# Tuning a nanobody against a DNA polymerase V subunit

The target is the autoproteolytic subunit of translesion error-prone DNA polymerase V: MALTVIGRPLRPGLRLPLFLSRVAAGFPSPAEDHIEASLSLDELCVVHPAATFFLRVVGDSMTGLGIFDGDILVVDRSITPRAGMVVVAVVNGEFTCKQLAYEHGAPVLRAANKAYPDIRLRDGEDLEVFGVVTRCIHKLPGI

The binder starts as this nanobody: DVQLVESGGGLVQPGGSLRLSCAASESLLRIPLMAWYRQGPGEQRELVAVIVLTTYLEYADSVKGRFTISRDNAKNMVYLLMSNLRPEDTAVYYCNRENGDPWGQGTQVTVSS

Co-folded model of the target and the binder:
Amino acid sequence: MALTVIGRPLRPGLRLPLFLSRVAAGFPSPAEDHIEASLSLDELCVVHPAATFFLRVVGDSMTGLGIFDGDILVVDRSITPRAGMVVVAVVNGEFTCKQLAYEHGAPVLRAANKAYPDIRLRDGEDLEVFGVVTRCIHKLPGI
Amino acid sequence: DVQLVESGGGLVQPGGSLRLSCAASESLLRIPLMAWYRQGPGEQRELVAVIVLTTYLEYADSVKGRFTISRDNAKNMVYLLMSNLRPEDTAVYYCNRENGDPWGQGTQVTVSS
């Protein structure tokens, strides 16, 4: 799997209406469609703009967490990594995307695809995290 | 805990070129993002260029097309090649891993006729 930096937030986008409607099982409720708030995509997806990068995913090692080939990751460098978070780490000078875990106090980078091994750091090696993945932008089929 | 030492500055005429160097005390393979900043007289420090790994490059609008950032991980060096220099490029230039880390001494670039 490869990750390529493709950009950073430049400025907030246009604010668009957020429609809140409660869809009951099998019965749409059109009378409840109204503007609740106004958001830009930057506000929805980018919490810390100055610390945020967009990375393109190549490969399929994280499909178990809903991260697929061609997706765009929103990566925030200001978040302190904790167990359970999806991170972009630097291993052998290259980015890898994995879920952070700890075994006996040592960090482990877990794949979300059984075809790929976990990465365990050797004694004395430090984990080098580029940032925490906060959003995944997935282009749906046919677009 | 990473020491970064800037060098290569000097006095140059408008239209001239300089290459700045940044020597790192630790392996750059562990440092994915490196950047150059500058601070002119009476100005706030501003981001000039960013390199992530070896291939993603980003520049301030004021220097696009004139400056090139690069890194040599084997030599633990980051470079800033400055071309077509202008008087407004006069500043102390700093390299750093992230904004807010301790700053080095910097290297003075002066562009004057």

The site centres on hydrophobic strand residues of the target: Val5, Phe53, Val90, Phe95 and Phe130. Target loops add Arg8, Arg77, Asn92, Gly93 and Glu128. All three of the nanobody's binding loops, CDR1 to CDR3, reach this surface. Numbering is sequential along each chain and follows no antibody scheme.

Every structure here is predicted, and every outcome is computed from those models rather than measured. Each variant mutates the working design, the best so far.

## 1. Arg30Asn

Binder Arg30, in CDR1, forms salt bridges with target Asp126 and Glu128. What happens when it becomes short and neutral?

Result: The variant ranks higher and becomes the working design. Asn30 rests against target Val90 and Glu128 and hydrogen-bonds to the backbone of Asn92 and Gly93, while binder Leu29 gains contact with target Asn92. This close fit probably outweighs the lost salt bridges.

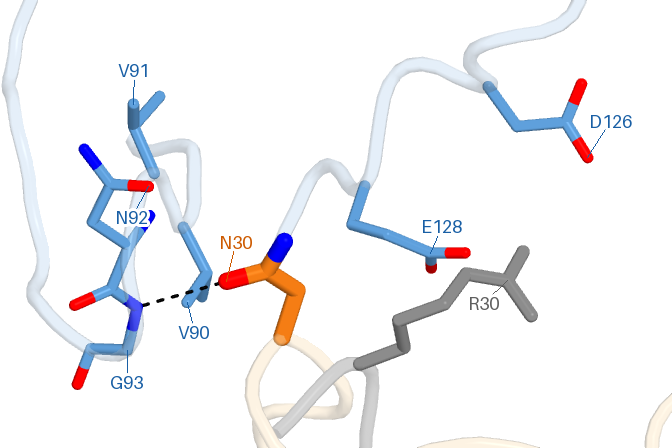
Arg30Asn, with the old side chain gray, the new one orange, and target residues including Asn92, Gly93 and Glu128 blue. Here and below, any dashes link polar atoms that lie close in one sampled model; some don't hold up in repeat predictions, and the text doesn't count them.

## 2. Tyr56Asn + Arg97Ile

In CDR2, binder Tyr56 lies on target Val5, Gly7 and Phe53; in CDR3, Arg97 grazes target Arg77 and Glu128. How do asparagine and isoleucine compare?

Result: The pair ranks far lower, with no reliable pose. Losing the ring's hydrophobic contact is a plausible cause, though Ile97 may contribute.

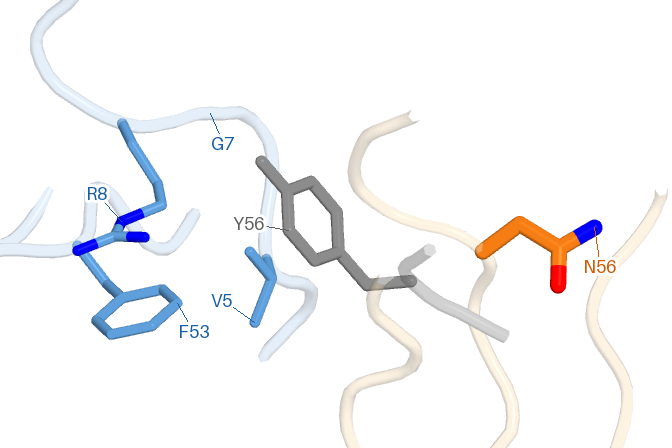
Tyr56Asn beside target Val5, Gly7, Arg8 and Phe53.

## 3. Leu53Ile + Glu58Asp

Binder Leu53 touches target Val90 and Phe95, and binder Glu58 forms a salt bridge with target Arg8. What do two conservative CDR2 mutations do?

Result: They are predicted to destabilize the complex. Ile53 keeps the same partners, but Asp58, one carbon shorter, hardly reaches target Arg8. The lost salt bridge is the likelier explanation, although neither mutation is tested alone.

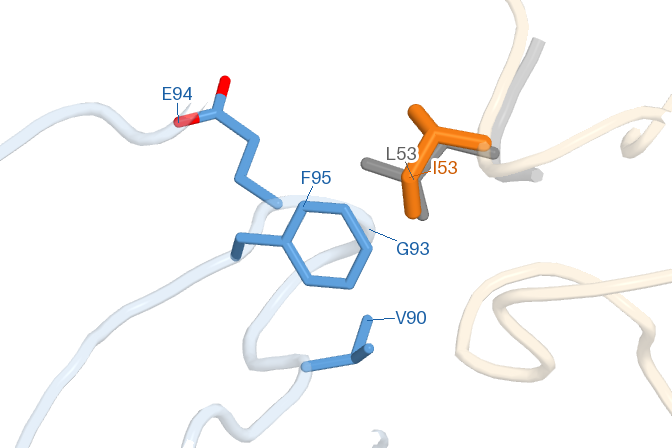
Leu53Ile beside target Val90 and Phe95.

## 4. Ile31Glu + Pro32Leu

Binder Ile31 only brushes target Glu128, whereas Pro32 sits against target Val90, Phe95 and Phe130. How does CDR1 respond to an acid and a larger hydrophobic residue?

Result: The variant ranks far lower and cannot be placed with confidence. Glu31 might repel target Glu128, or Leu32 might crowd the patch.

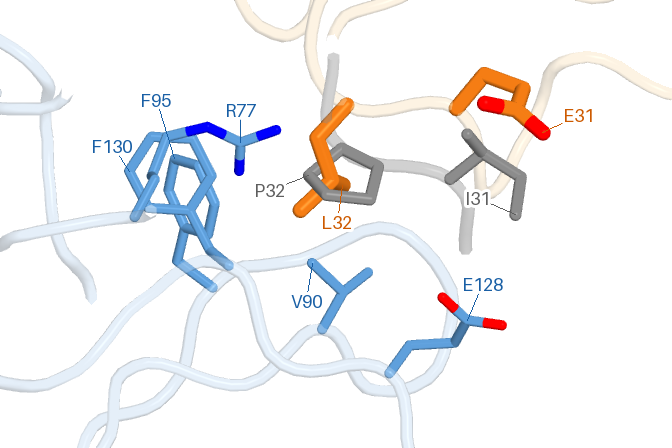
Ile31Glu + Pro32Leu near target Val90, Phe95, Glu128 and Phe130.

## 5. Tyr56Trp

Binder Tyr56 covers target Val5, Gly7 and Phe53. What does a larger aromatic ring do here?

Result: Strong destabilization is predicted. Trp56 keeps those partners and adds target Arg8, while binder Leu29 loses target Asn92. The bulkier ring may shift the nanobody, but the contacts do not explain so large a drop.

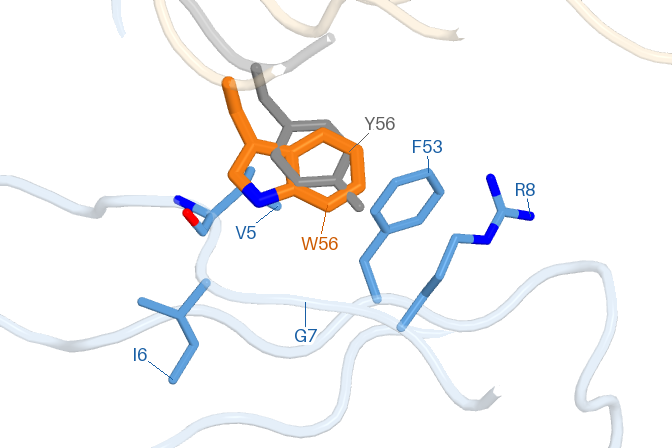
Tyr56Trp against target Val5, Gly7, Arg8 and Phe53.

## 6. Pro32Gly + Glu98Asp

Binder Pro32 contacts target Val90, Phe95 and Phe130, and CDR3's Glu98 forms a salt bridge with target Arg77. What follows from trimming both?

Result: This variant ranks higher, and both mutations are carried forward. Gly32 only skims target Val90 and Phe130, and Asp98 scarcely meets target Arg77. These thinner contacts do not account for the gain; perhaps the loops settle with less strain.

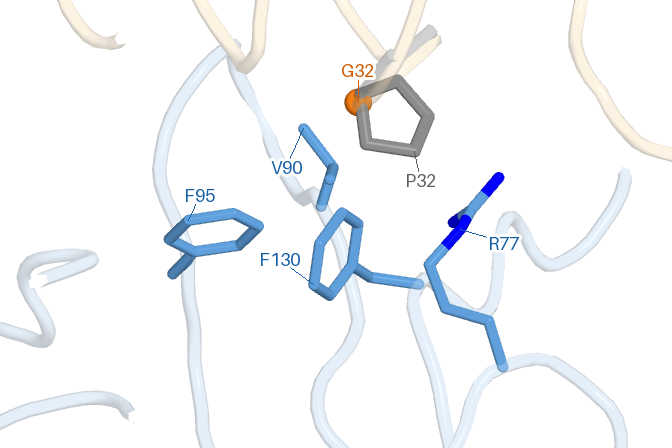
Pro32Gly near target Val90, Phe95 and Phe130.

## 7. Arg97Glu + Asp98Trp

Binder Arg97 and Asp98 both lightly touch target Arg77, and Arg97 also grazes target Glu128. What comes of a charge reversal beside a large ring?

Result: The design ranks far lower. It adopts a different pose, with Glu97 forming a salt bridge to target Arg8 and Trp98 lying on target Val5, Gly7 and Arg8. CDR3 seems drawn to the surface that CDR2 occupied.

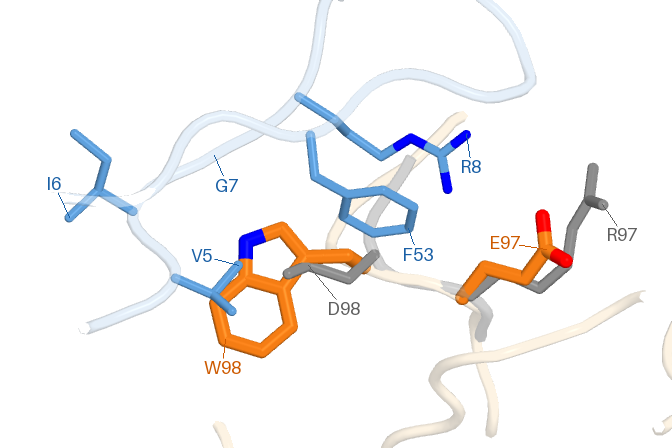
Arg97Glu + Asp98Trp near target Val5, Gly7 and Arg8, with the old binder laid onto the new pose.

## 8. Asn30Phe + Arg97Lys

Binder Asn30 hydrogen-bonds to the target backbone at Asn92 and Gly93, while Arg97 makes glancing contact with target Arg77 and Glu128. How do phenylalanine and lysine fare?

Result: Together they rank lower. Phe30 touches only target Val91. Lys97 gains a salt bridge with target Glu128 and a backbone hydrogen bond to Arg77, and binder Leu29 pairs its backbone with target Asn92 and Gly93. Those gains may be outweighed by losing Asn30's bonds and by binder Glu26 approaching the like-charged target Asp126.

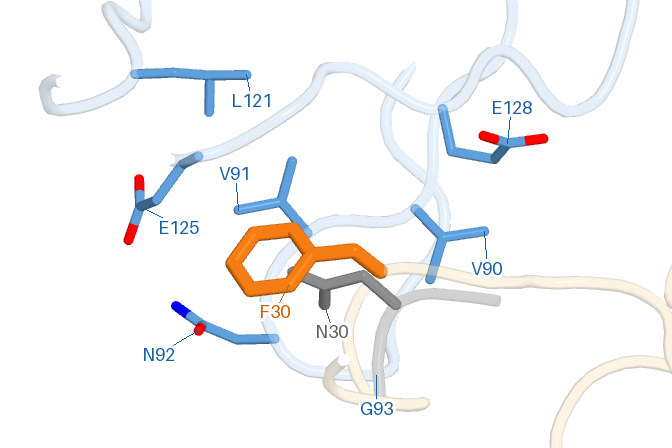
Asn30Phe beside target Val91, Asn92, Gly93 and Glu128.

## 9. Gly32Asp

Binder Gly32 makes faint contact with target Val90 and Phe130. What if it gains a small acidic side chain?

Result: The mutation is predicted to destabilize the complex greatly, and no dependable pose emerges. A carboxylate is probably costly to bury against this hydrophobic surface.

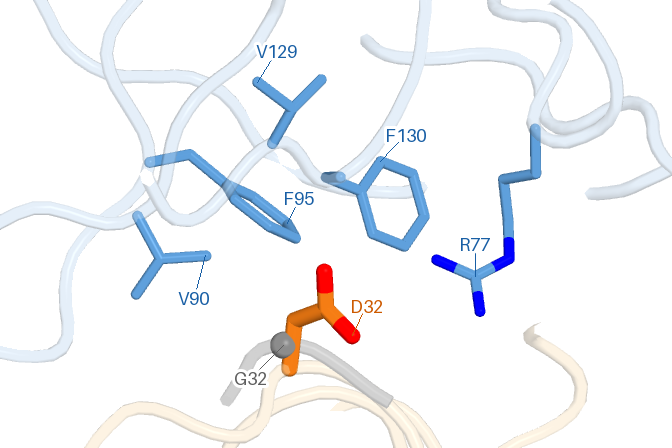
Gly32Asp near target Val90, Phe95 and Phe130.

## 10. Leu53Met + Arg97Asp

Binder Leu53 rests on target Val90 and Phe95, and Arg97 still just brushes target Arg77 and Glu128. What do a flexible hydrophobic chain and a short acid bring?

Result: The pair ranks higher and joins the working design. Met53 keeps both partners and adds target Glu94, while Asp97 makes a backbone hydrogen bond to target Arg77. Longer reach at 53 or removal of a positive charge near that arginine could each help.

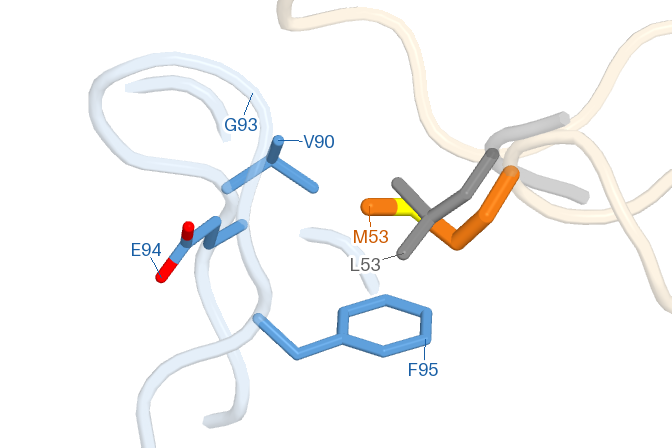
Leu53Met against target Val90, Glu94 and Phe95.

## 11. Asp98Glu

Binder Asp98 now also has a backbone hydrogen bond to target Arg77. What does restoring the original glutamate do?

Result: The variant ranks far lower. That bond survives, but binder Asn30 loses its contact with target Val90 and its bond to Gly93. Binder Leu29 bonds to that glycine instead, and binder Glu26 nears target Glu128. One extra carbon in CDR3 appears to unsettle CDR1.

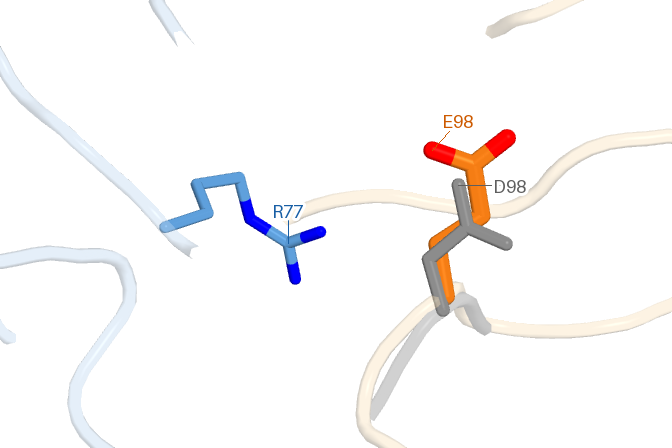
Asp98Glu beside target Arg77.

## 12. Asn30Arg

Binder Asn30 touches target Val90 and Glu128 and bonds to the backbone of Asn92 and Gly93. How does the original arginine do in this newer setting?

Result: It is predicted to destabilize the complex. Arg30 forms a salt bridge with target Glu128, which binder Glu26 also approaches, and binder Leu29 gains a backbone bond to target Gly93. Asparagine's hydrogen bonds again seem worth more than a charge pair.

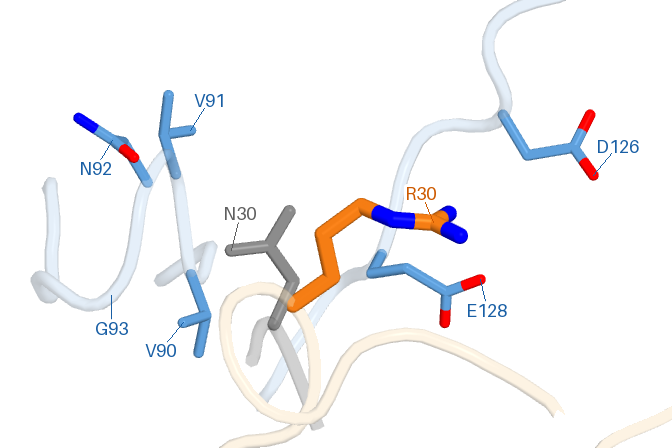
Asn30Arg near target Asn92, Gly93, Asp126 and Glu128.

## 13. Asn30Val + Val52Phe

Binder Asn30 holds the target's Asn92–Gly93 backbone, and Val52 nestles among target Val5, Phe53, Phe95 and Phe130. What does more hydrophobic surface do?

Result: The ranking falls steeply, and the pose is uncertain. Valine cannot make side-chain hydrogen bonds, and phenylalanine may overfill the space at 52; either could be responsible.

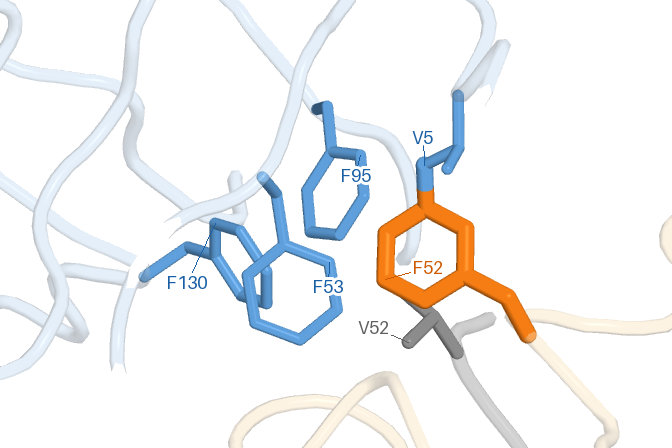
Val52Phe among target Val5, Phe53, Phe95 and Phe130.

## 14. Asn30Arg + Gly32Pro

Binder Asn30 bonds to target Asn92 and Gly93, while Gly32 skims target Val90 and Phe130. What if CDR1 returns to its starting sequence?

Result: The reversion ranks lower. Arg30 pairs with target Glu128, and Pro32 regains target Val90, Phe95 and Phe130. However, binder Leu29 leaves target Asn92 and Gly93, and binder Met53 loses target Val90. The restored contacts seem to come at their neighbours' expense.

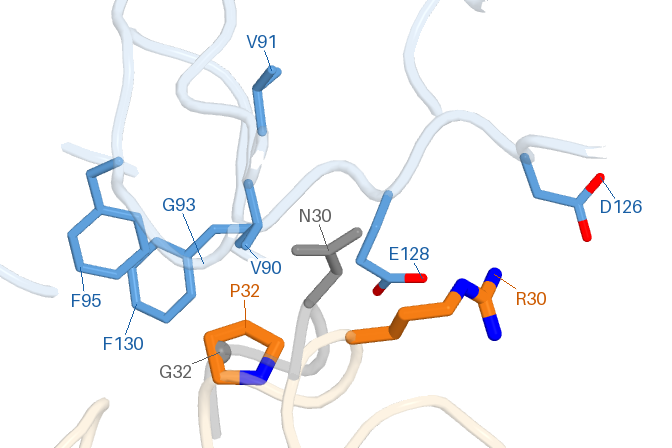
Asn30Arg + Gly32Pro near target Val90, Phe95, Glu128 and Phe130.

## 15. Gly32Gln + Met53Leu

Binder Gly32 lies lightly on target Val90 and Phe130, and Met53 spans target Val90, Glu94 and Phe95. How do glutamine and the original leucine fare?

Result: They rank far lower, without a trustworthy pose. Since earlier working designs accommodate Leu53, suspicion falls on the long, polar Gln32, though it is not tested alone.

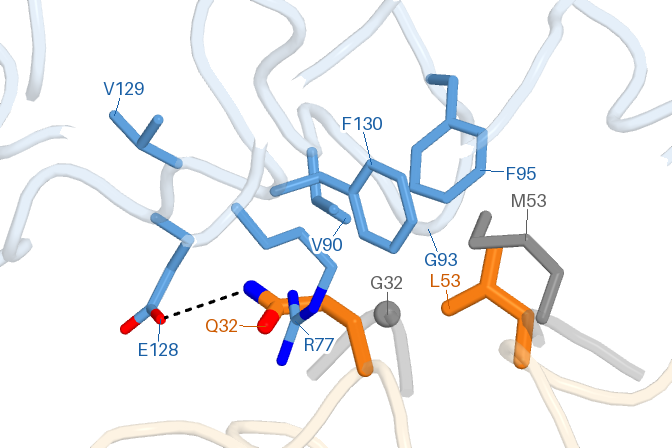
Gly32Gln + Met53Leu near target Val90, Phe95 and Phe130.

## 16. Tyr56Phe + Asn99Gly

Binder Tyr56 contacts target Val5, Gly7 and Phe53, while CDR3's Asn99 just reaches target Glu128. What happens without the hydroxyl and the amide?

Result: The models predict a much less stable complex. Phe56 keeps its partners and adds target Arg8, Gly99 makes no consistent contact, and binder Asp98 loses its bond to target Arg77. Glycine may loosen CDR3, or the hydroxyl may matter.

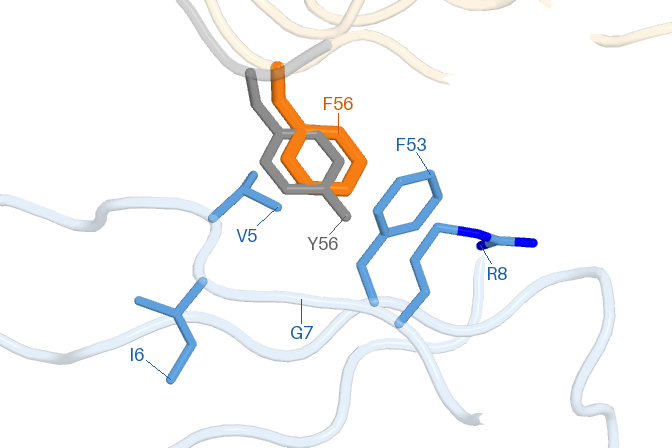
Tyr56Phe against target Val5, Gly7, Arg8 and Phe53.

## 17. Leu29Met + Asp98Tyr

Binder Leu29 leans on target Asn92 and Gly93, and Asp98 has its backbone bond to target Arg77. What do methionine and tyrosine change?

Result: This variant ranks far lower and docks differently. Met29 makes a backbone hydrogen bond to target Arg77, while Tyr98 lies on target Val5, Gly7 and Arg8. The resemblance to Trp98 suggests that a ring here redirects CDR3.

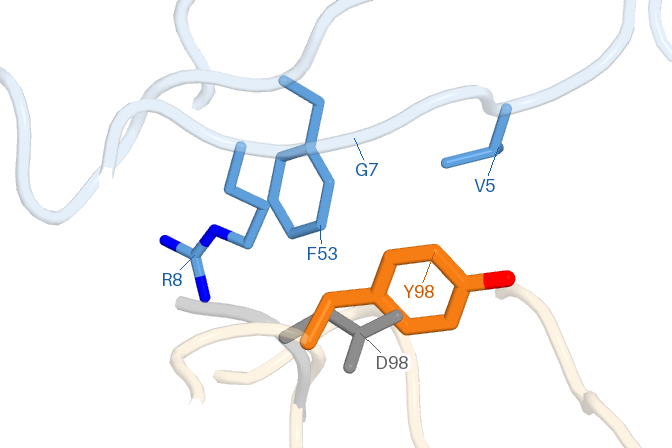
Asp98Tyr near target Val5, Gly7 and Arg8, with the old binder laid onto the new pose.

## 18. Leu33Gln + Asp98Ser

Binder Leu33 sits against target Phe53 and Arg77, and binder Asp98 bonds to that same arginine. How do two neutral polar residues compare?

Result: They are predicted to destabilize the complex strongly, leaving the pose unresolved. Lost hydrophobic contact or lost negative charge near target Arg77 could be the cause.

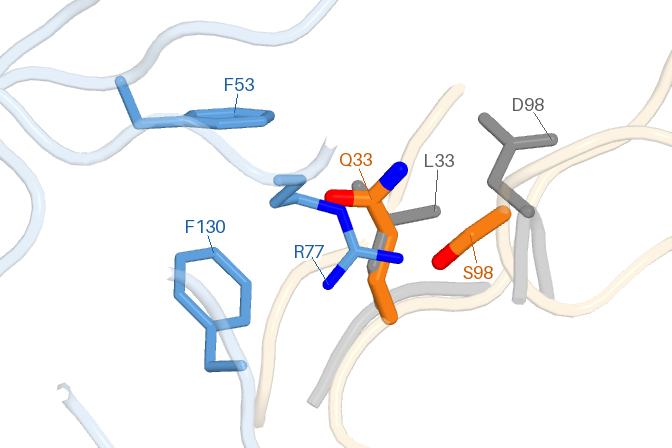
Leu33Gln + Asp98Ser near target Phe53, Arg77 and Phe130, with the variant laid onto the earlier design's pose.

## The final design and what the target wants

The best design is variant 10, carrying Arg30Asn + Pro32Gly + Leu53Met + Arg97Asp + Glu98Asp: DVQLVESGGGLVQPGGSLRLSCAASESLLNIGLMAWYRQGPGEQRELVAVIVMTTYLEYADSVKGRFTISRDNAKNMVYLLMSNLRPEDTAVYYCNDDNGDPWGQGTQVTVSS

It ranks far higher than the start, and its predicted interface is moderately confident.

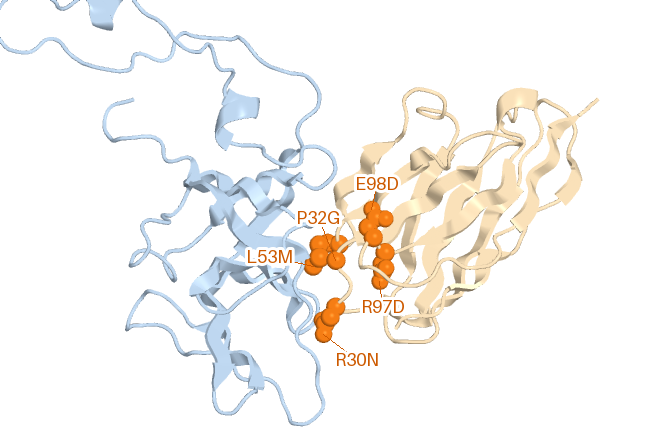
The final complex, with the target pale blue, the binder pale orange and side chains that differ from the start as orange spheres.

On the target's strands, the predictions favor moderately sized hydrophobic binder residues: Leu33, Val52 and Met53. Tyr56 covers target Val5, Gly7 and Phe53, and Glu58 is long enough to pair with target Arg8.

At the target's loops, they favor short polar residues. Binder Asn30, flanked by Leu29, hydrogen-bonds to the target's Asn92–Gly93 backbone, while binder Asp97 and Asp98 make backbone bonds to target Arg77. Binder position 32 does best kept compact, with glycine in the top designs and proline tolerated.

The predictions disfavor aspartate at binder position 32, tryptophan at 56, arginine at 30 and glutamate at 98. Paired mutations also caution against rings at 52 or 98 and a polar residue at 33. Extra contacts or salt bridges do not by themselves improve predicted binding, so judge each by what happens across the rest of the interface.